The target was the TcdB toxin N-terminal helical domain-containing protein from Escherichia coli.

Target sequence, possibly a single domain of the protein: MSPKDKKLIKILKDEIRTYISLPEKNSRKGIESLKNQASILEKLRADVSPVVQDNISEIISSLHSEYKSLKVEIDKKFM

Starting nanobody, numbered sequentially along the chain: EVQLVESGGGLVQAGGSLRLSCVASGIILDSSLVAWYRQPPGNERDWVATIFRRSTTYADSVKGRFTVSRDNAKNTLYLQMNSLEPEDTATYYCWDMFNQIWGQGTLVTVSS

The predicted pose of the binder on its target:
Amino acid sequence: MSPKDKKLIKILKDEIRTYISLPEKNSRKGIESLKNQASILEKLRADVSPVVQDNISEIISSLHSEYKSLKVEIDKKFM
Amino acid sequence: EVQLVESGGGLVQAGGSLRLSCVASGIILDSSLVAWYRQPPGNERDWVATIFRRSTTYADSVKGRFTVSRDNAKNTLYLQMNSLEPEDTATYYCWDMFNQIWGQGTLVTVSS
Repeated sequence: MSPKDKKLIKILKDEIRTYISLPEKNSRKGIESLKNQASILEKLRADVSPVVQDNISEIISSLHSEYKSLKVEIDKKFM
Repeated sequence: EVQLVESGGGLVQAGGSLRLSCVASGIILDSSLVAWYRQPPGNERDWVATIFRRSTTYADSVKGRFTVSRDNAKNTLYLQMNSLEPEDTATYYCWDMFNQIWGQGTLVTVSS
């Protein structure tokens, strides 16, 4: 595992821990955390072998769908 | 000393079910990204299913038939396989992204 990948994994772990500790995940901070997790996974995908790239791509897509759903819910609440 | 060990493979008739287990030691699966892959005989290793925190995703070929889950108390990843088809014949591997390690694999053979 490359030094760059080890650094990205550490940042991802920290972002997940931050997300889990949020008092309300259905919030702007929750959306930002999901977007940050997706961004870190994008960088990891570029460095991993082709056999695992599709797995990471599916998870990124799942994260994008999740925070877009939360954004719609939050926008409705503040109308 | 991180290790993933798969089990539960075997011979099963088409239409049958199997449950695979992946026991982790030296790591905690709870917050990791963990996945099942499979390698059909003579073919490349294909992604099957992933669990990341509460989120699960599946390859189109297994949606509705396979279910991935995690038992945090046992530090174990599961793959429940229903409505098995001969095309599901493969060696099944679990994979952990945080340590980028593979298990040794467990063979599933589905006979027609």

All structures and outcomes described here came from computational predictions of the binding interface, and none was measured.

The first variant carried the swap F98Q in the binder's CDR3, and it scored below the starting design. Neither molecule could be placed on the target with confidence, so no contact explained the difference between the aromatic ring and the polar amide. The starting design remained the incumbent, the best design so far and the basis for the next variant.

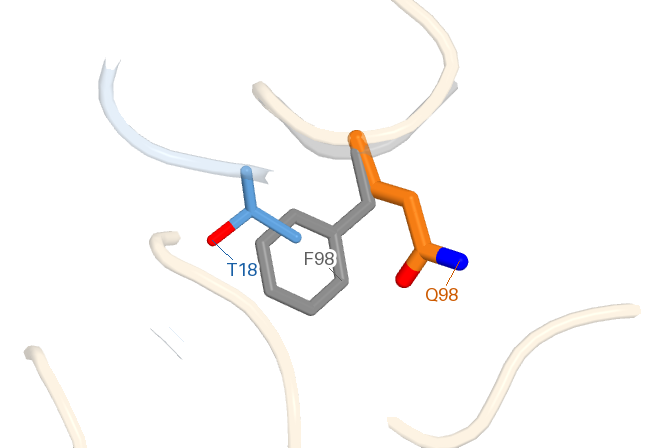
The F98Q swap near target T18, with the old binder laid onto the new pose, the old side chain in gray, the new one in orange and the target's residues in blue. In every panel, a dashed line is a polar contact in that particular model; the text goes by what most predictions agree on, which may be fewer bonds.

S31I and S32A in CDR1, combined with T57F in CDR2, strengthened predicted binding. A definite pose emerged, in which the binder's I31 lay against target K13, I16 and R17, and its F57 against target I59 and S62. A32 made no consistent contact. Two small hydroxyl-bearing residues had given way to larger nonpolar ones, suited to covering exposed isoleucines and the aliphatic stems of lysine and arginine. This probably helped to seat the binder, although no single swap could be credited. All three were carried forward in the new incumbent.

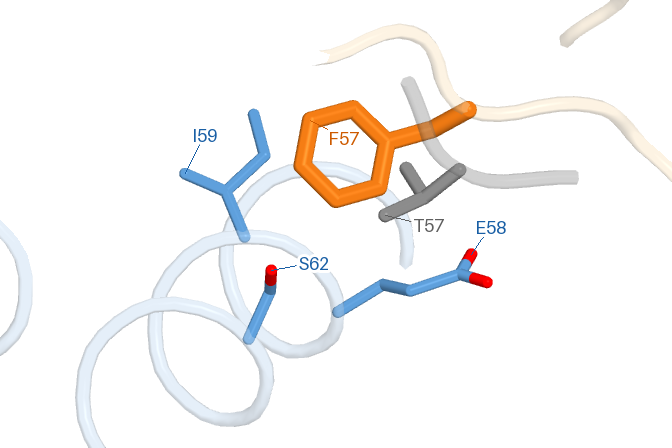
The T57F swap, with target E58, I59 and S62.

A variant with F57I and Y58K in CDR2 and F98I in CDR3 scored far below the incumbent, and its placement on the target became uncertain. In the incumbent, the binder's F57 had covered target I59 and S62, while its F98 had rested among target I9, L12, K13 and I16. The binder's Y58 had made no lasting contact. Isoleucine preserved the hydrophobic character of the two phenylalanines but lacked their reach and flat faces. That was a plausible source of the loss, though the new lysine could also have contributed.

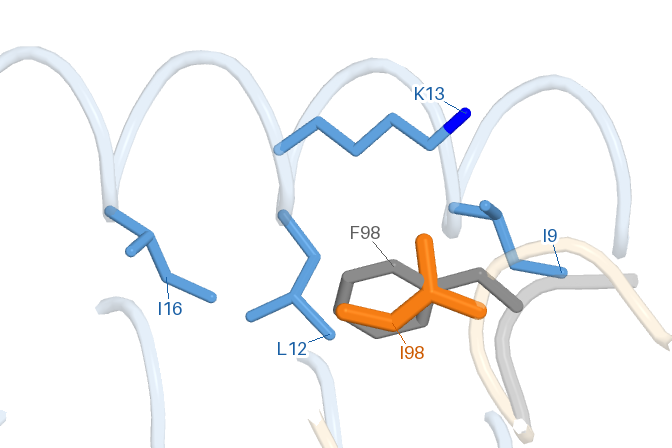
The F98I swap, with target I9, L12, K13 and I16.

The combination of L33Y in CDR1, Y58W in CDR2 and M97I in CDR3 was predicted to bind more weakly. The binder's Y33 kept the leucine's contact with target I59 and added a hydrogen bond to target N55, while W58 stayed out of the interface, as the tyrosine had. At binder position 97, methionine had reached target L41, L44 and I56, whereas the shorter, branched isoleucine reached only I56. The lost nonpolar contact may have outweighed the new hydrogen bond, but the three effects could not be separated.

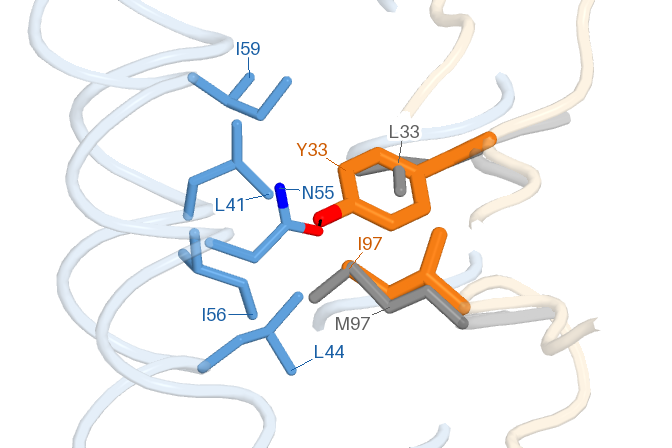
The M97I and L33Y swaps, with target L41, L44, N55, I56 and I59.

F57Y, made alone in the binder's CDR2, was predicted to be severely damaging. The phenylalanine had sat against target I59 and S62, and with tyrosine the complex no longer had a reliable arrangement. Since the two residues differ only by a hydroxyl, the site seemed to lack either room for that group or a partner to compensate it for leaving water.

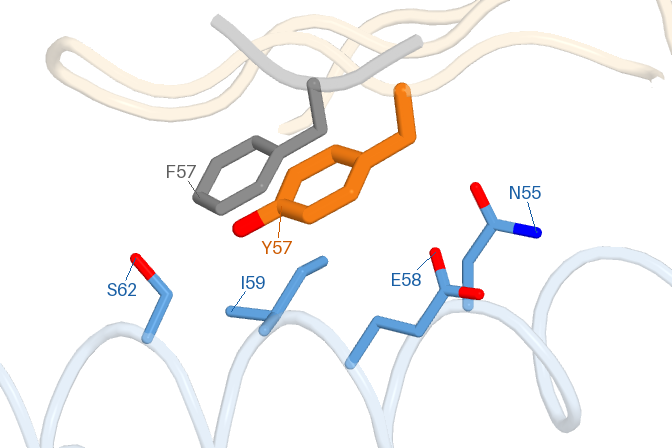
The F57Y swap, with target N55, E58, I59 and S62.

With I31W in CDR1, R53W in CDR2 and W95M in CDR3, predicted binding was much weaker, and no dependable pose remained. All three binder residues had been engaged: I31 with target K13, I16 and R17, W95 with target V52, and R53 with target I16, Q37 and E66. The arginine had offered a nonpolar stem to I16, a hydrogen bond to Q37 and a salt bridge to E66, a combination that tryptophan could not reproduce. Any of the swaps might have upset the fit.

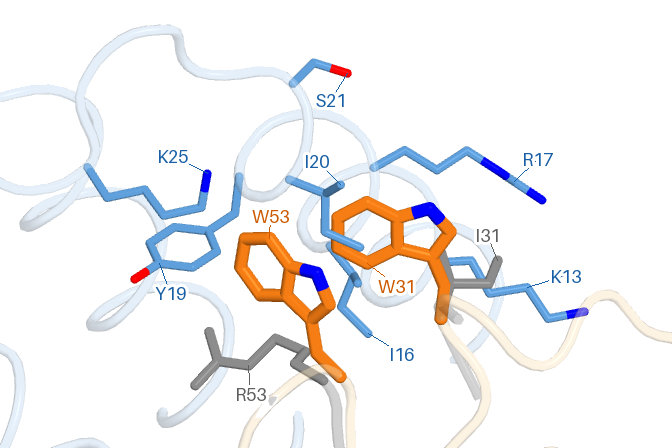
The R53W and I31W swaps, with the variant laid onto the earlier design's pose and target K13, I16, R17, Y19 and I20 among the residues drawn.

The single CDR1 swap L33F scored above the incumbent. Leucine had touched target I59, and phenylalanine retained that contact while extending to target L41, which the binder's M97 gave up. The broader ring apparently filled the space between these aliphatic side chains more fully. Tyrosine had appeared here in a weaker variant, but its companion swaps prevented a direct comparison of the two rings. F33 became part of the incumbent.

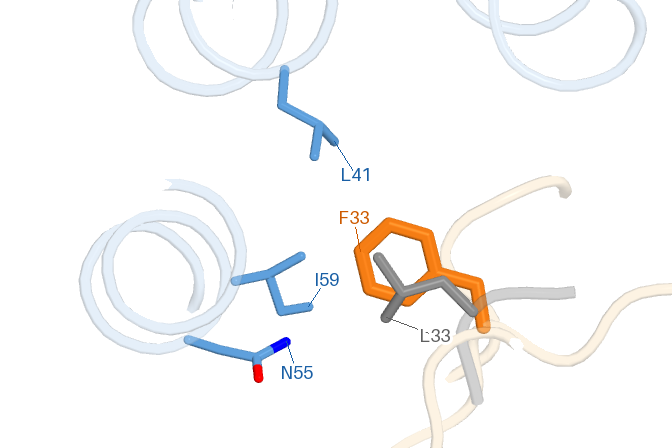
The L33F swap, with target L41, N55 and I59.

D30N, also in CDR1, weakened predicted binding. The binder's aspartate had formed a salt bridge with target R17, whereas asparagine only grazed target I20. Because the swap removed a negative charge with little change in size, the loss of the ion pair was the likeliest explanation.

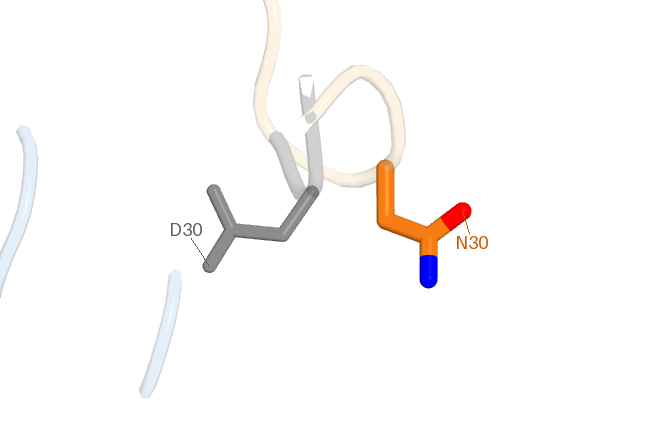
The D30N swap, with the old binder laid onto the new pose and no target residue near enough to be drawn.

M97F in CDR3 was predicted to be tolerated, scoring about level with the incumbent. The ring met target L44 and I56, just as methionine had. Elsewhere, the binder's I31 picked up a contact with target K13, and its framework residue W47 lost a hydrogen bond to target N55. Either large nonpolar side chain seemed able to serve this patch, and with no clear gain the incumbent kept M97.

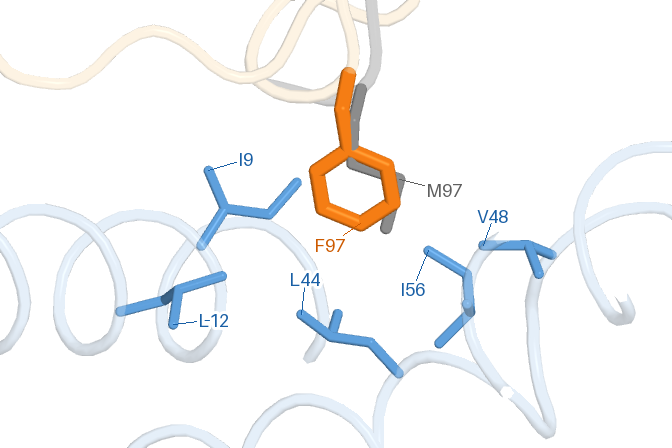
The M97F swap, with target I9, L12, L44, V48 and I56.

A variant joining D30S in CDR1 to F52Y and F57M in CDR2 scored below the incumbent. The binder's S30 merely brushed target I20, and the salt bridge to target R17 was gone. Its Y52 kept the phenylalanine's contacts with target I16 and I59, adding one with L41 and a hydrogen bond to Q37. Its M57 held target I59 but exchanged S62 for E58, and its W47 lost the hydrogen bond to target N55. The decline was consistent with the earlier cost of removing the charge at position 30, although the other swaps may have shared in it. As with Y33, an added hydrogen bond had not ensured a better design.

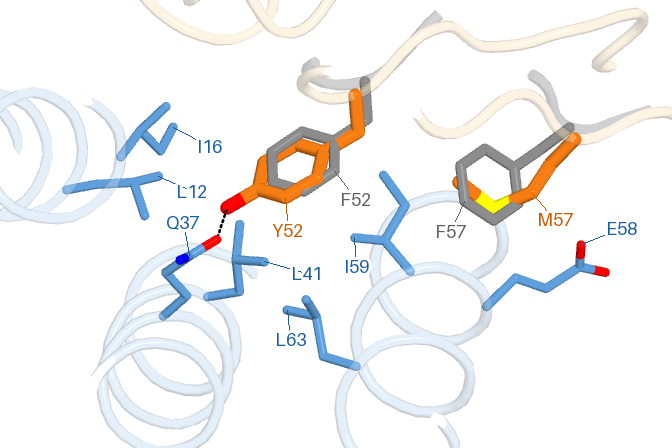
The F52Y and F57M swaps, with target L12, I16, Q37, L41, E58, I59 and L63.

When I31W was made alone in CDR1, the variant was predicted to bind more weakly. Isoleucine had lain against target I16 and R17. Tryptophan kept I16 but left R17 for Y19 and I20. The effects spread across the interface: the binder's F33 traded target L41 for N55, its W47 traded target E58 for V51, and its Y37 lost V51. The bulky indole appeared to have been accommodated by disturbing the fit elsewhere.

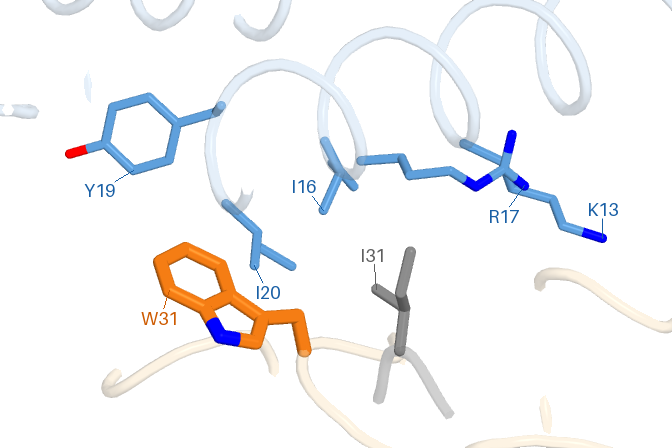
The I31W swap, with target K13, I16, R17, Y19 and I20.

Predicted binding fell sharply with W95Q in CDR3. The binder's tryptophan had covered target V52, and glutamine found no stable partner. The binder's M97 took up a contact with V52 and its F33 gained target I56, but F33 lost target L41, Y37 lost target V51, and W47 lost its hydrogen bond to target N55. These changes suggested that the large ring both shielded the valine and supported the surrounding contacts, roles for which a flexible polar side chain was poorly suited.

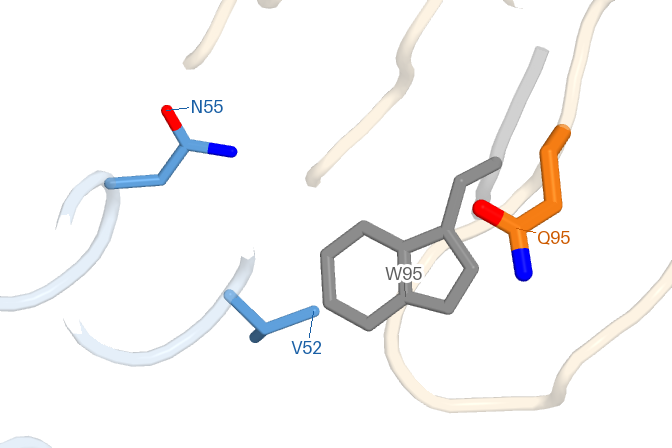
The W95Q swap, with target V52 and N55.

T50V in CDR2 scored far below the incumbent and left the binding mode unresolved. The binder's threonine had nestled against target N55 and formed a hydrogen bond with it. Valine has nearly the same shape, with a methyl in place of the hydroxyl, so the result pointed to that hydrogen bond as an important anchor. Greater hydrophobicity was apparently no help opposite a polar amide.

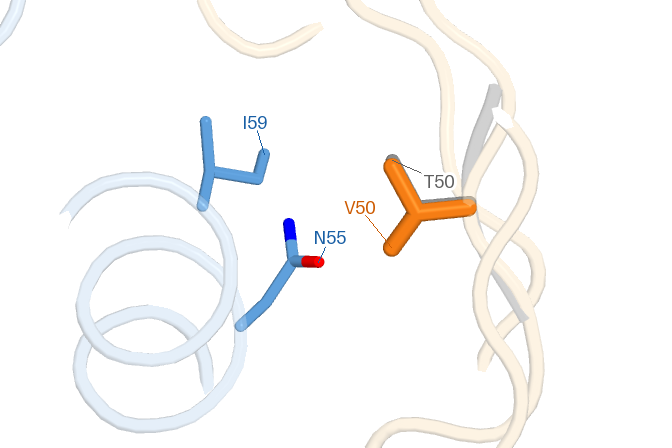
The T50V swap, with target N55 and I59 and the variant laid onto the earlier design's pose.

The CDR2 swap R53G was predicted to be highly damaging. In this incumbent, the binder's arginine had leaned on target I16 and Y19, donated a hydrogen bond to Q37 and paired with E66. With glycine, the binder could not be docked convincingly. Removing the side chain eliminated the means for all these interactions and may also have loosened the loop.

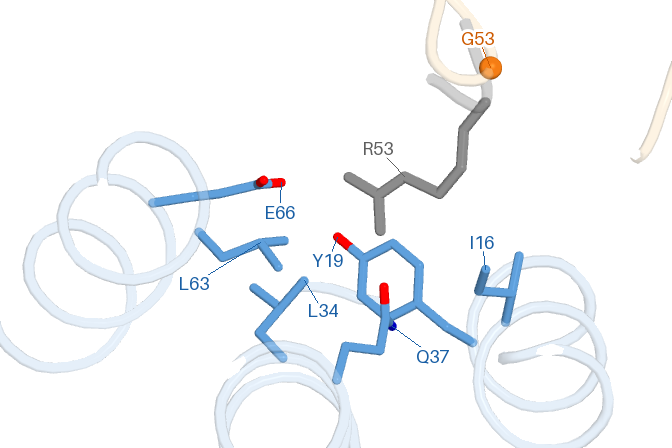
The R53G swap, with target I16, Y19, L34, Q37, L63 and E66 and the variant laid onto the earlier design's pose.

R53K, at the same binder position, also made predicted binding far weaker and gave no trustworthy pose. Lysine retained a positive charge and an aliphatic stem, so these features alone were evidently insufficient. Arginine's longer reach and planar guanidinium group, able to donate hydrogen bonds in several directions, probably allowed it to engage target Q37 and E66 together.

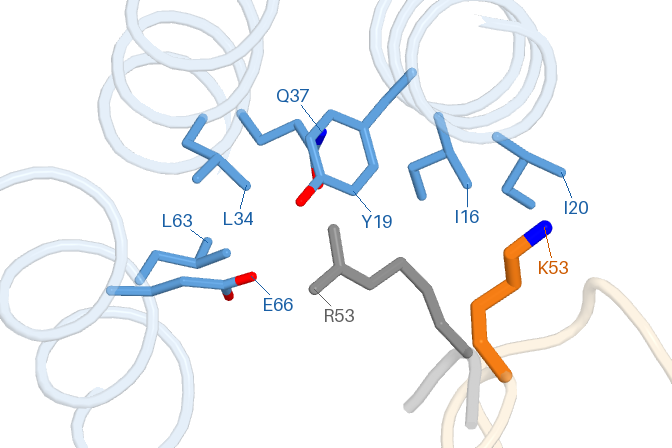
The R53K swap, with target I16, Y19, I20, L34, Q37, L63 and E66 and the variant laid onto the earlier design's pose.

With F98H in CDR3, the variant scored far below the incumbent. The binder's phenylalanine had been seated against target I9, L12 and K13, and histidine left the complex without a well-defined geometry. Although histidine is aromatic, its smaller, polar ring was presumably a poor match for this largely aliphatic surface.

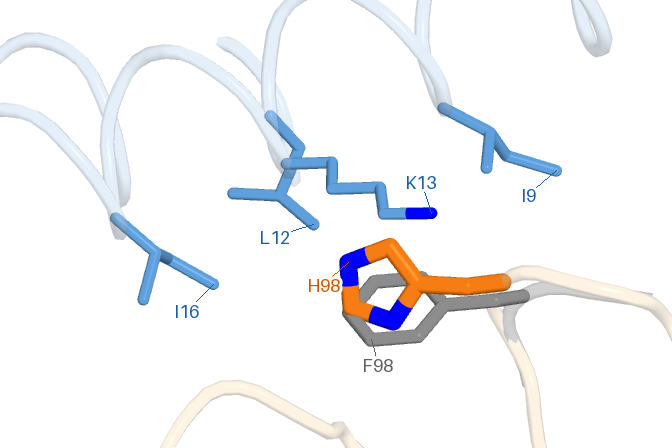
The F98H swap, with target I9, L12, K13 and I16.

The variant bearing F98S was likewise predicted to bind much more weakly. A pose survived, in which the binder's serine formed a hydrogen bond with target K13, but the ring's contacts with I9 and L12 vanished, and the binder's M97 lost target I56. An exposed hydrogen bond seemed a poor exchange for buried nonpolar surface. Every variant that replaced F98 had fared worse, consistent with a preference for a large, nonpolar ring.

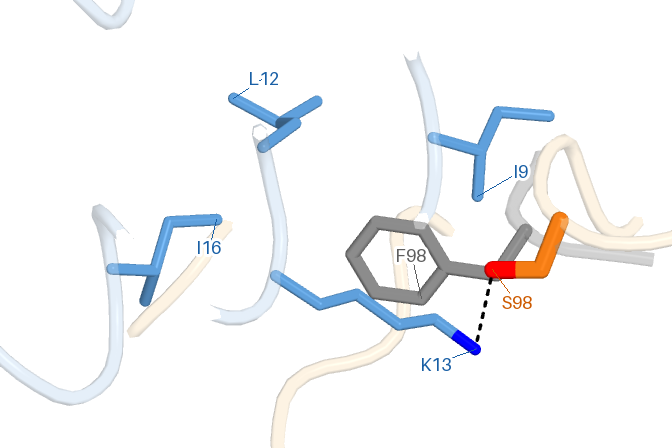
The F98S swap, with target I9, L12, K13 and I16.

S55F in CDR2 was predicted to be strongly advantageous. The binder's serine had made no persistent contact, whereas phenylalanine settled onto target I59 and S62, and the pose shifted. The binder's F33 moved from target L41 and I59 to V52 and I56, its I31 gained target K13, and its Y37 lost target V51. The gain probably reflected both the recruitment of an idle position for hydrophobic contact and the reseating of its neighbors. This variant became the incumbent.

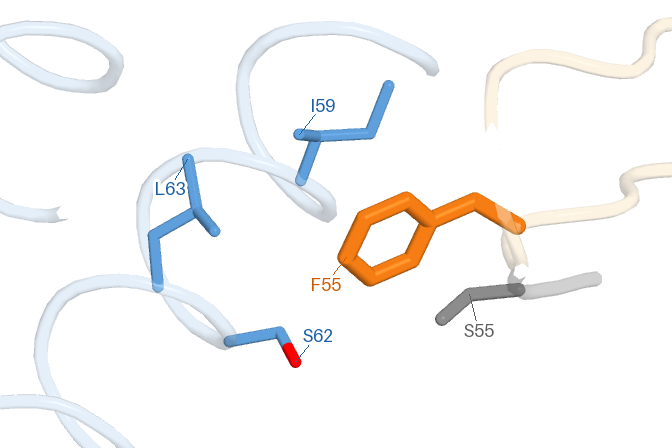
The S55F swap, with target I59, S62 and L63.

That design was the best overall. It carried S31I, S32A, L33F, S55F and T57F, scored far above the starting nanobody, and had a confidently predicted interface.

Final sequence: EVQLVESGGGLVQAGGSLRLSCVASGIILDIAFVAWYRQPPGNERDWVATIFRRFTFYADSVKGRFTVSRDNAKNTLYLQMNSLEPEDTATYYCWDMFNQIWGQGTLVTVSS

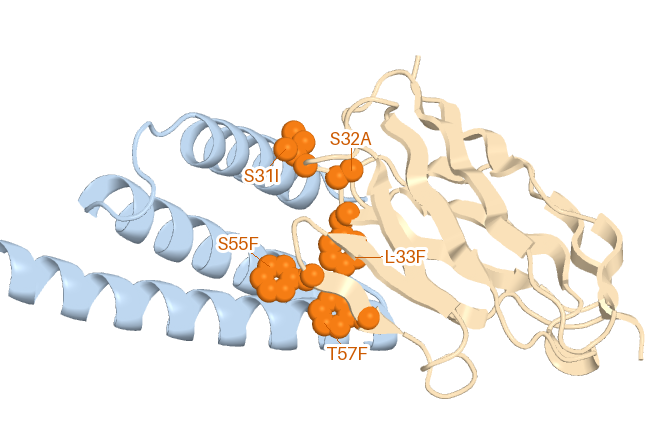
The whole final complex, with the target in pale blue, the binder in pale orange and the side chains that differ from the start as orange spheres.

Taken together, the predictions favored broad nonpolar coverage of the target's helices, with a few precisely matched polar groups. In the final complex, the binder's F98 covered target I9, L12 and K13, its I31 met K13, I16 and R17, and its F52 spanned I16 and I59. Binder F55 lay over target I59 and S62, beside F57 on N55, E58 and I59. Binder F33 and W95 converged on target V52, with F33 also reaching I56, while binder W47 and Q100 touched target V51 and M1, respectively. The preferred side chains were phenylalanine at binder positions 33, 55, 57 and 98, tryptophan at 95 and the more compact isoleucine at 31. Methionine and phenylalanine had served about equally at 97.

Among the binder's polar residues, the predictions favored a hydroxyl at position 50 for target N55, an acid at 30 and arginine at 53. The last two preferences were established before the pose shifted. Afterward, D30 was not among the main contacts, R53 lay against target I16 and I20, and the binder's R54 supplied the salt bridge to target E66. The changes to avoid were polar replacements at 95 and 98, an added hydroxyl at 57, excess bulk at 31, and seemingly conservative swaps that removed the hydroxyl of T50, the charge of D30 or the guanidinium group of R53.